# Fitting a minibinder to a thiol:disulfide interchange protein

The starting design is a 71-residue minibinder that lays its second helix against a thiol:disulfide interchange protein from Niveibacterium. All structures and binding effects here are model predictions, and experiments could show otherwise.

Target sequence: MNRRDLIKQLASFAALAAVTSPALAQKALQVGKDFRAINPAQPTESGDRVEVIEFFSFGCPHCHELEPSVAGWVKRLPKDVLFRRIPITFNRDAWAVLAKMYLTYEVMGETEKMVPLTFSAVHNDHVPLEDEAARNAWLQKSGINVAKFNENFRSFSVGSKLQRATQVAAAYQIQGVPTMVVDGKFMTAPSMTNSLDGTLVVVDQLIARARTERGRK

Starting binder sequence: QRRVVLTYFFGDGELELTRDEAEEFFEEYKEYLRRRGKRFEPFDLDDPEDLQAMFASYAYSFIQWRRRRRQ

The predicted pose of the binder on its target:
Amino acid sequence: MNRRDLIKQLASFAALAAVTSPALAQKALQVGKDFRAINPAQPTESGDRVEVIEFFSFGCPHCHELEPSVAGWVKRLPKDVLFRRIPITFNRDAWAVLAKMYLTYEVMGETEKMVPLTFSAVHNDHVPLEDEAARNAWLQKSGINVAKFNENFRSFSVGSKLQRATQVAAAYQIQGVPTMVVDGKFMTAPSMTNSLDGTLVVVDQLIARARTERGRK
Amino acid sequence: QRRVVLTYFFGDGELELTRDEAEEFFEEYKEYLRRRGKRFEPFDLDDPEDLQAMFASYAYSFIQWRRRRRQ
Repeated sequence: MNRRDLIKQLASFAALAAVTSPALAQKALQVGKDFRAINPAQPTESGDRVEVIEFFSFGCPHCHELEPSVAGWVKRLPKDVLFRRIPITFNRDAWAVLAKMYLTYEVMGETEKMVPLTFSAVHNDHVPLEDEAARNAWLQKSGINVAKFNENFRSFSVGSKLQRATQVAAAYQIQGVPTMVVDGKFMTAPSMTNSLDGTLVVVDQLIARARTERGRK
Repeated sequence: QRRVVLTYFFGDGELELTRDEAEEFFEEYKEYLRRRGKRFEPFDLDDPEDLQAMFASYAYSFIQWRRRRRQ
């Protein structure tokens, strides 16, 4: 071995160490610790875009705690990523009402405004949104057209969307909320990563992996 | 006799719970919420689907509670 080969090896180690400085200090993903593969993989509804689904409920305290971080994260998503939410009921009547409220907001194009307000109503103000009179009074104060809301809320279309949401959650074998699913292939959650905000870091890493598996860079 | 009523999947494996273990978690978590003025929705511990739904609702808190027990 000549001196040039040894010097190149030492320079390579020094360069790798410099490149791994704090700006690149992301923990490597560990299968079974940071995420699980979904088996069987599920079809996406995102066409050419990488799909990210948040399974959530307005009734979930940790979903509420995560929501501001998700809102900021969504605003920074690249164009090749589709984010959507699927509401979960776990067969609880109160959560079924909350799920229908989300689906109604979605049909009305009101989710950006109403998602944070509805979380706050449940967790900060303790509004009993499962009660129709309390819900209608709260919706009125929030600036939602209550008649239009109730027309959609009671519609066969929203009922069908709830049934589909339940079918999708069952196909993914969702056992807790919040749970993030990437491209029908990978599942992660704060219960797996042991961090609310750290879960979004894992999601970003899984998006990059999904791009590679789709043949993208 | 150990009778498993719930199985959860989490980062490094799965956890199986008896009814008594599930009851212990929910009594502790109810008291935690009560001290903070938070509402805990009632459920039926003897209904396996309701029990699973309740653990699914509090999965992150459950994992943190379990970590404390292992210490």

Along helix 2, binder A53, A56 and S57 meet a patch formed by target F90, R92 and W95, and A56 makes a backbone hydrogen bond with target V177. Binder Y58 rests on target P61, while binder Y60 lies among target H62, P190, N194 and L196. Binder S61, I63 and Q64 reach target H62, S191 and N194, respectively.

Outside the helix, binder loop residues R39 and E41 form salt bridges with target E130 and R92. Binder F9, on strand 1, lies against target R36 and Q175. This design is the first baseline, and a new design replaces the baseline only by improving on it.

## 1. F10R

The substitution F10R is predicted to be harmful. Binder F10, on strand 1, only grazes target G32, S191 and M192, yet with arginine there the binder cannot be placed reliably. Such light contacts hardly explain the loss, although the ring may support the binder's own fold.

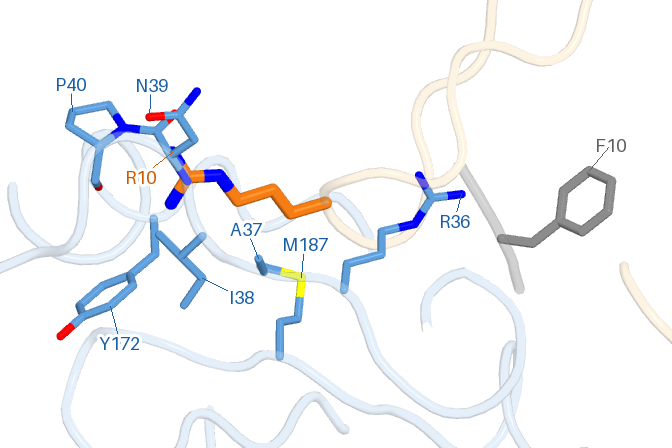
F10R overlaid on the baseline pose, with the old side chain gray, the new one orange and target residues, including R36, Y172 and M187, blue. The close-ups each come from a single predicted structure, whose polar contacts are dashed; the text counts only contacts that most of the models share.

## 2. Y8N+Y29M+E41Q+Y60N

Together, Y8N+Y29M+E41Q+Y60N are predicted to do harm, and the binder's position becomes uncertain. Binder Y8 and Y29 have only marginal target contacts. Likelier causes are E41Q, which removes the charge paired with target R92, and Y60N, which leaves a small amide where a ring covered target P190 and L196. Their effects cannot be separated here.

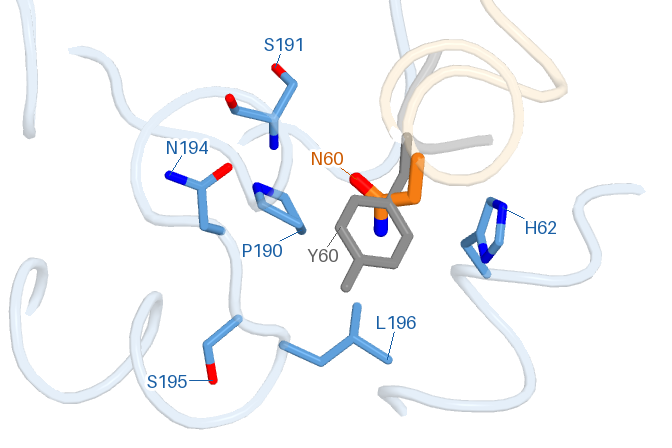
Y60N among target H62, P190, N194 and L196.

## 3. F9Y+A53V+A56L+Y60M

The prediction for F9Y+A53V+A56L+Y60M is a harmful one, with no dependable arrangement of the complex. Both binder alanines sit against target F90 in the baseline, so larger side chains may crowd the helix away. The design also loses the ring at position 60 and adds a hydroxyl at position 9, either of which could contribute.

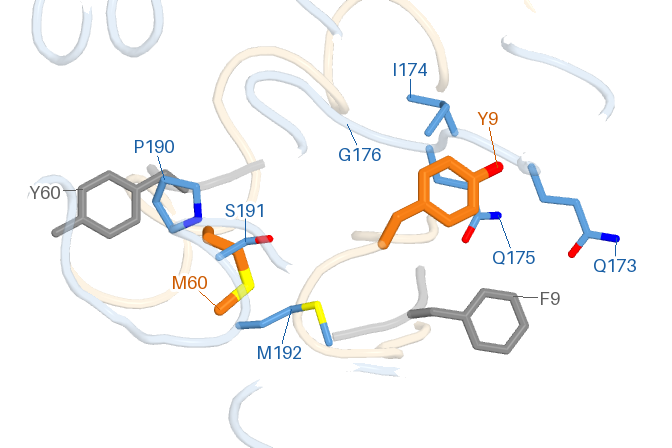
Y60M and F9Y overlaid on the baseline pose, with target Q175, G176, P190 and S191.

## 4. I63K

I63K is predicted to be harmless but brings no gain, and it is not kept. On helix 2, the isoleucine leans on target S191, whereas lysine hydrogen bonds to that residue's backbone. Binder Y60 also gains contact with S191. Trading a nonpolar contact for a polar one appears to be an even exchange here.

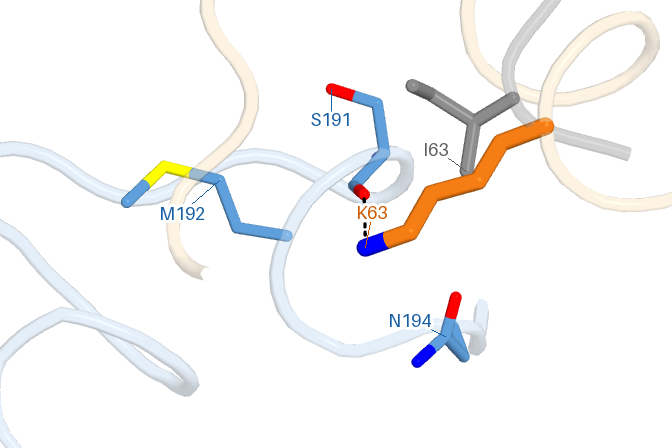
I63K beside target S191, M192 and N194.

## 5. G11R+E41K+A59E+S61F

Combining G11R+E41K+A59E+S61F is expected to be harmful, and no trustworthy pose emerges. E41K reverses the charge facing target R92, and S61F removes the hydroxyl that bonds to target H62. The other substitutions put charged side chains where small residues skim the target. Any of these could be responsible.

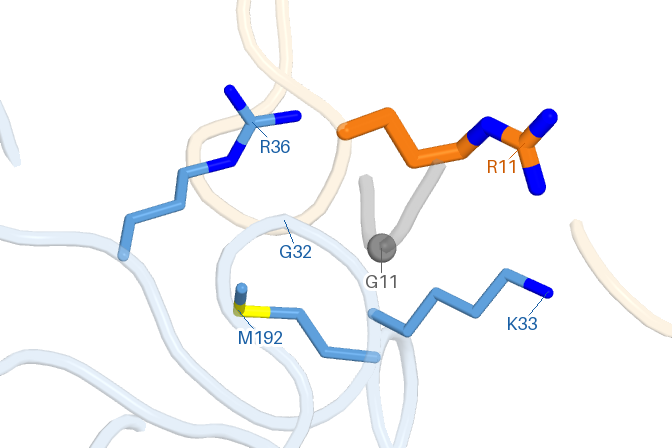
G11R overlaid on the baseline pose, near target G32, K33, R36 and M192.

## 6. S57M

S57M is predicted to be very helpful, and this design becomes the baseline. The binder's serine, on helix 2, contacts only target W95. Methionine keeps that contact and extends to the target's own S57, G59 and C60, at the start of its CXXC motif. The long, flexible, nonpolar side chain probably fills space that serine leaves empty.

Binder E41 and M54 also gain contact with target W95. The hydrogen bond from binder Q64 to target N194 disappears, showing that a design can improve while giving up a polar contact.

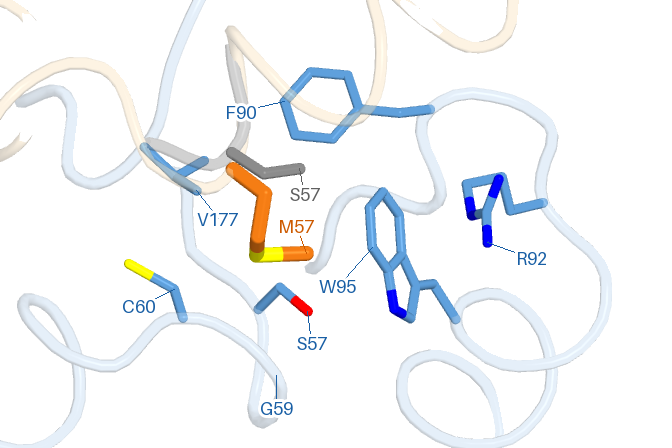
Binder S57M with target S57, G59, C60, F90 and W95.

## 7. D12E+Y29N+E49I+A56P

Against the new baseline, D12E+Y29N+E49I+A56P is predicted to be very harmful, leaving the binder without a clear placement. Binder D12, Y29 and E49 only brush the target, but A56 touches target F90 and bonds to the backbone of V177. Proline lacks an amide hydrogen and distorts helices, which makes A56P the leading suspect, though it is not tested alone.

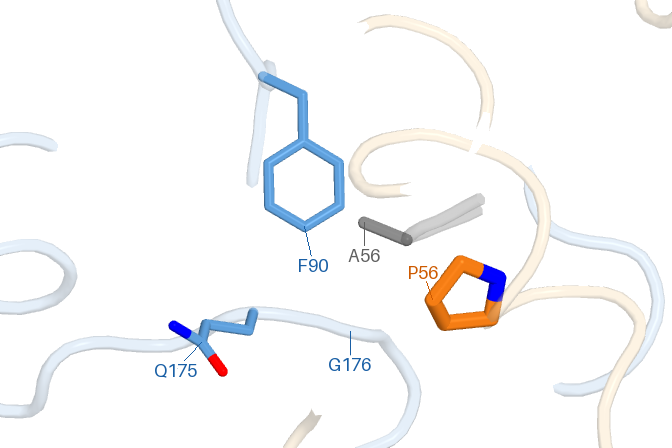
A56P next to target F90, Q175 and G176.

## 8. Y60F

Removing a hydroxyl through Y60F is predicted to be harmless, and the baseline stays as it is. Phenylalanine loses the hydrogen bond to the backbone of target N194 but still lies among H62, P190, N194 and L196. Elsewhere, binder D12 gains a backbone hydrogen bond with target G32. The ring seems to matter more than its hydroxyl.

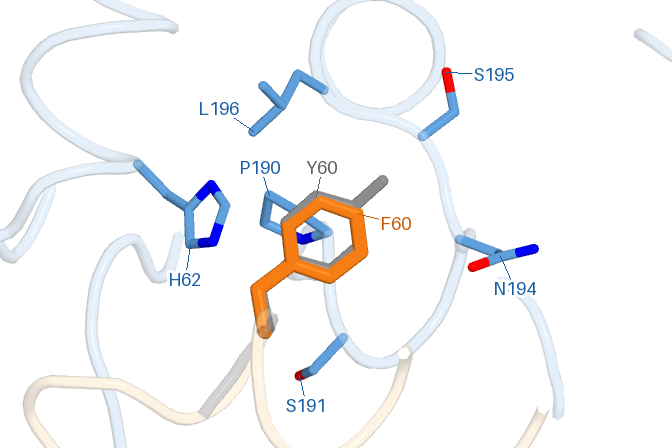
Y60F with target H62, P190, N194 and L196.

## 9. A53I

On its own, A53I is predicted to be very harmful. The alanine, on helix 2, fits against target F90, R92 and W95, but isoleucine loses W95. Binder E41 and M54 also lose their packing against W95, and binder M57 parts from target S57. A new contact between binder F9 and target R36 does not compensate. The branched side chain probably acts as a wedge, loosening its neighbours' fit.

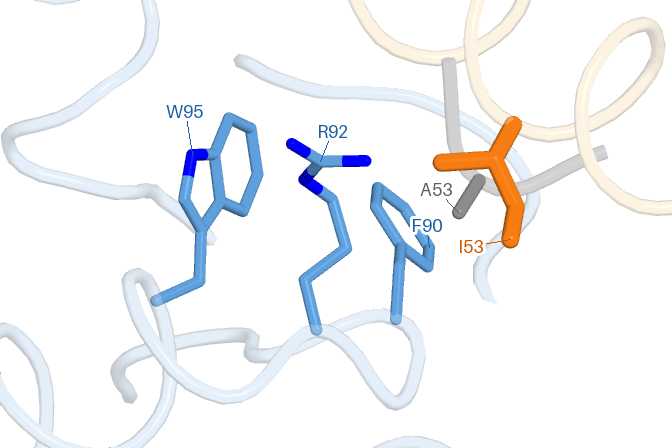
A53I facing target F90, R92 and W95.

## 10. M54F

M54F comes out as harmless in the prediction, without improving enough to be kept. The methionine, on helix 2, touches target R92 and W95, while phenylalanine finds no lasting partner. New contacts may offset the loss: binder R39 meets target P128, binder F43 meets target R92, and binder D12 bonds to target G32.

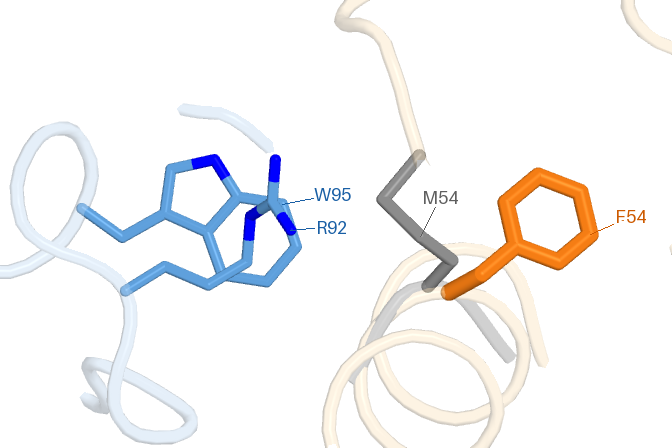
M54F near target R92 and W95.

## 11. F9N+K38T+Y58D+Y60T

Severe harm is predicted for F9N+K38T+Y58D+Y60T, and the pose becomes unreliable. In the baseline, binder F9 meets target Q175, K38 meets target H123 and H126, Y58 covers target P61, and Y60 occupies the site around target P190. Shorter polar side chains probably strip away packing in several places at once.

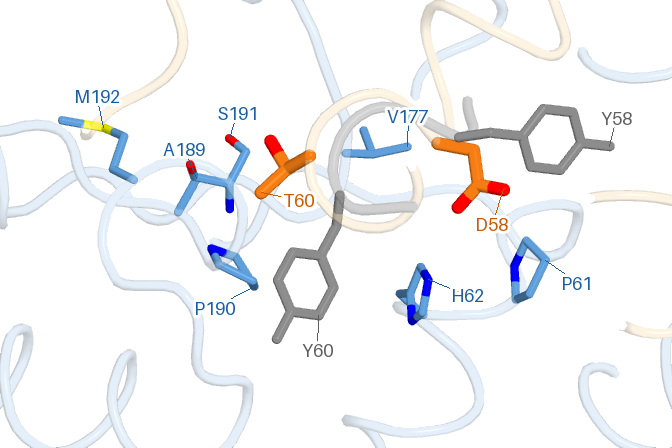
Y60T and Y58D overlaid on the baseline pose, with target P61, H62, V177 and P190.

## 12. A59G

The small substitution A59G is predicted to be harmful. The alanine makes only glancing contact with target G176, and glycine has no steady contact. Binder R67 also loses its packing against target N194. Since glycine favors helices less than alanine does, the cost may come from a less stable helix 2.

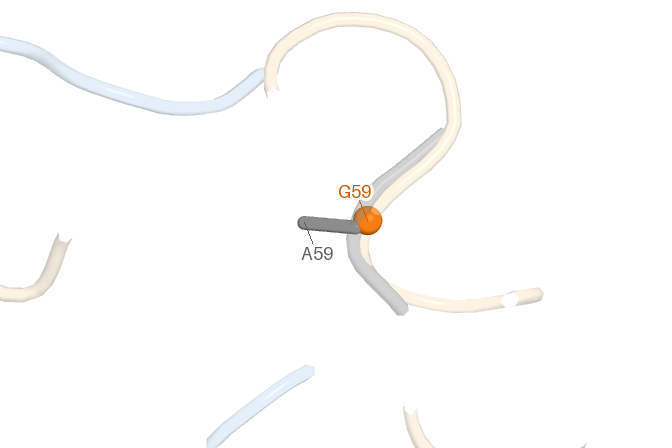
A59G, with the baseline binder overlaid on the new pose and no target residue near enough to draw.

## 13. M54D+Y60N+I63Q+Q64Y

The design carrying M54D+Y60N+I63Q+Q64Y is predicted to suffer great harm. The binder shifts: N60 touches target G176 instead of the tyrosine's former partners, and Q63 loses target S191. Binder D54 forms a salt bridge with target R92, while binder E41 loses its bonds to R92 and W95.

New contacts appear, with binder Y64 on target S191, N194 and S195, and binder Y29, Y32 and L33 around target P61 and H62. They apparently cannot replace the original fit.

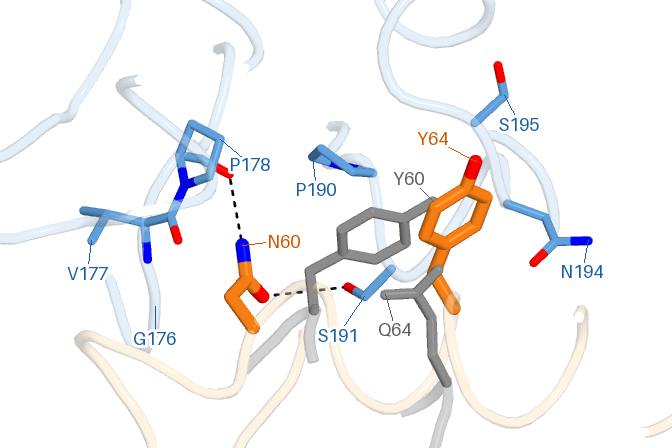
Y60N and Q64Y with target G176, S191, N194 and S195.

## 14. G13K+A56G+Y60F+R70E

G13K+A56G+Y60F+R70E is predicted to be helpful, and these substitutions join S57M in the baseline. Binder G56 gives up contact with target F90 but keeps the backbone bond to V177. Binder F60 retains the ring's partners and adds target S191. Binder F9 gains contact with target R36, and D12 bonds to target G32.

Neither K13 nor E70 steadily touches the target. Because Y60F alone is neutral, the gain presumably involves the other substitutions or their combination. Glycine might let the helix settle closer, but no design isolates that effect.

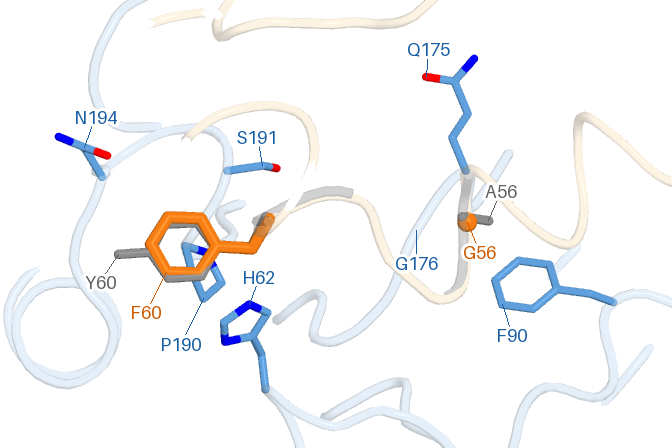
Y60F and A56G with target H62, F90, P190, S191 and N194.

## 15. M57P

M57P is predicted to be very harmful, and the binder no longer has a credible placement. Proline cannot match methionine's reach toward target S57, G59, C60 and W95. It probably also disturbs helix 2 right beside the backbone bond between binder G56 and target V177.

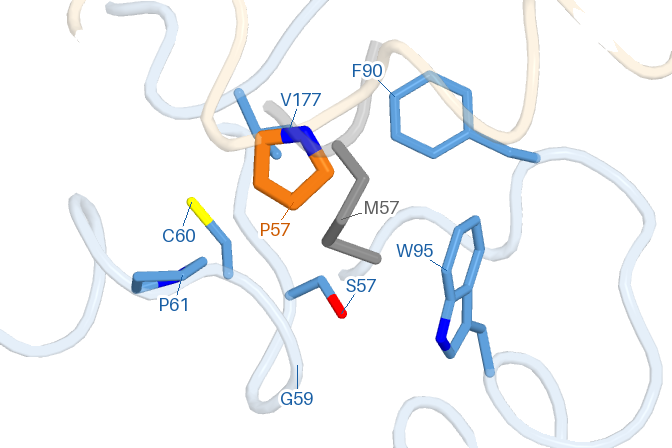
M57P overlaid on the baseline pose, with target S57, G59, C60 and W95.

## 16. F9M+E41K+F60W+I63V

The net effect of F9M+E41K+F60W+I63V is predicted to be harmful. Binder M9 and V63 preserve their predecessors' contacts, and W60 adds contact with target S195 and hydrogen bonds to P190 and N194. Binder K41, however, loses the bonds to target R92 and W95 and merely skims A94 and E130.

In the same loop, binder R39 loses its salt bridge with target E130, and P42 its backbone bond to target R92. Charge reversal may thus unsettle the loop, although E41K is never tested alone.

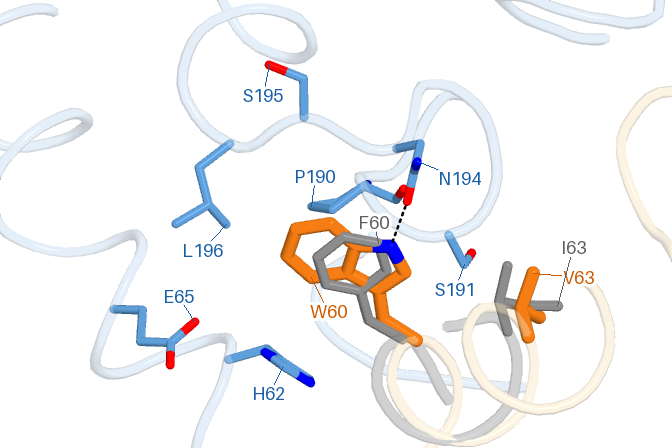
F60W and I63V with target H62, P190, S191, N194 and S195.

## The resulting design

The best design is design 14, which carries G13K+A56G+S57M+Y60F+R70E relative to the start. It is predicted to be far better than the starting design, and its interface is modelled with confidence.

Final binder sequence: QRRVVLTYFFGDKELELTRDEAEEFFEEYKEYLRRRGKRFEPFDLDDPEDLQAMFGMYAFSFIQWRRRREQ

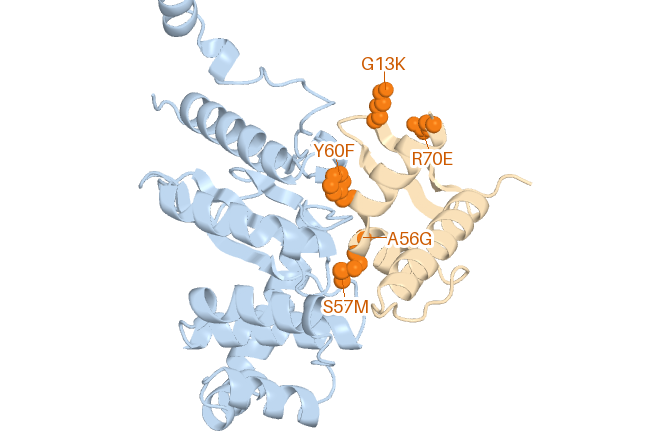
The final complex, with the target pale blue, the binder pale orange and side chains that differ from the start as orange spheres.

## What this target wants from a binder

The predictions favor a closely seated helix 2. The clearest gain comes from methionine at binder position 57, reaching from target W95 to C60. Position 60 suits phenylalanine or tyrosine, lying among target H62, P190, N194 and L196. Small residues complete the fit: alanine at 53 and 59, and glycine or alanine at 56, where the backbone bonds to target V177.

Around this core, the favored designs keep binder Y58 on target P61, S61 bonded to target H62, and strand 1 against target Q175. They also pair an acidic residue at 41 with target R92 and a basic one at 39 with target E130. Support for these features is less direct, since none is changed alone. Binder positions 54 and 63 are more forgiving, tolerating phenylalanine and lysine, respectively.

The predictions argue against branched bulk at 53, proline in the contact helix, glycine at 59 and arginine at 10. On the weaker evidence of combined substitutions, they also disfavor small polar residues at 60 and loss of the negative charge at 41.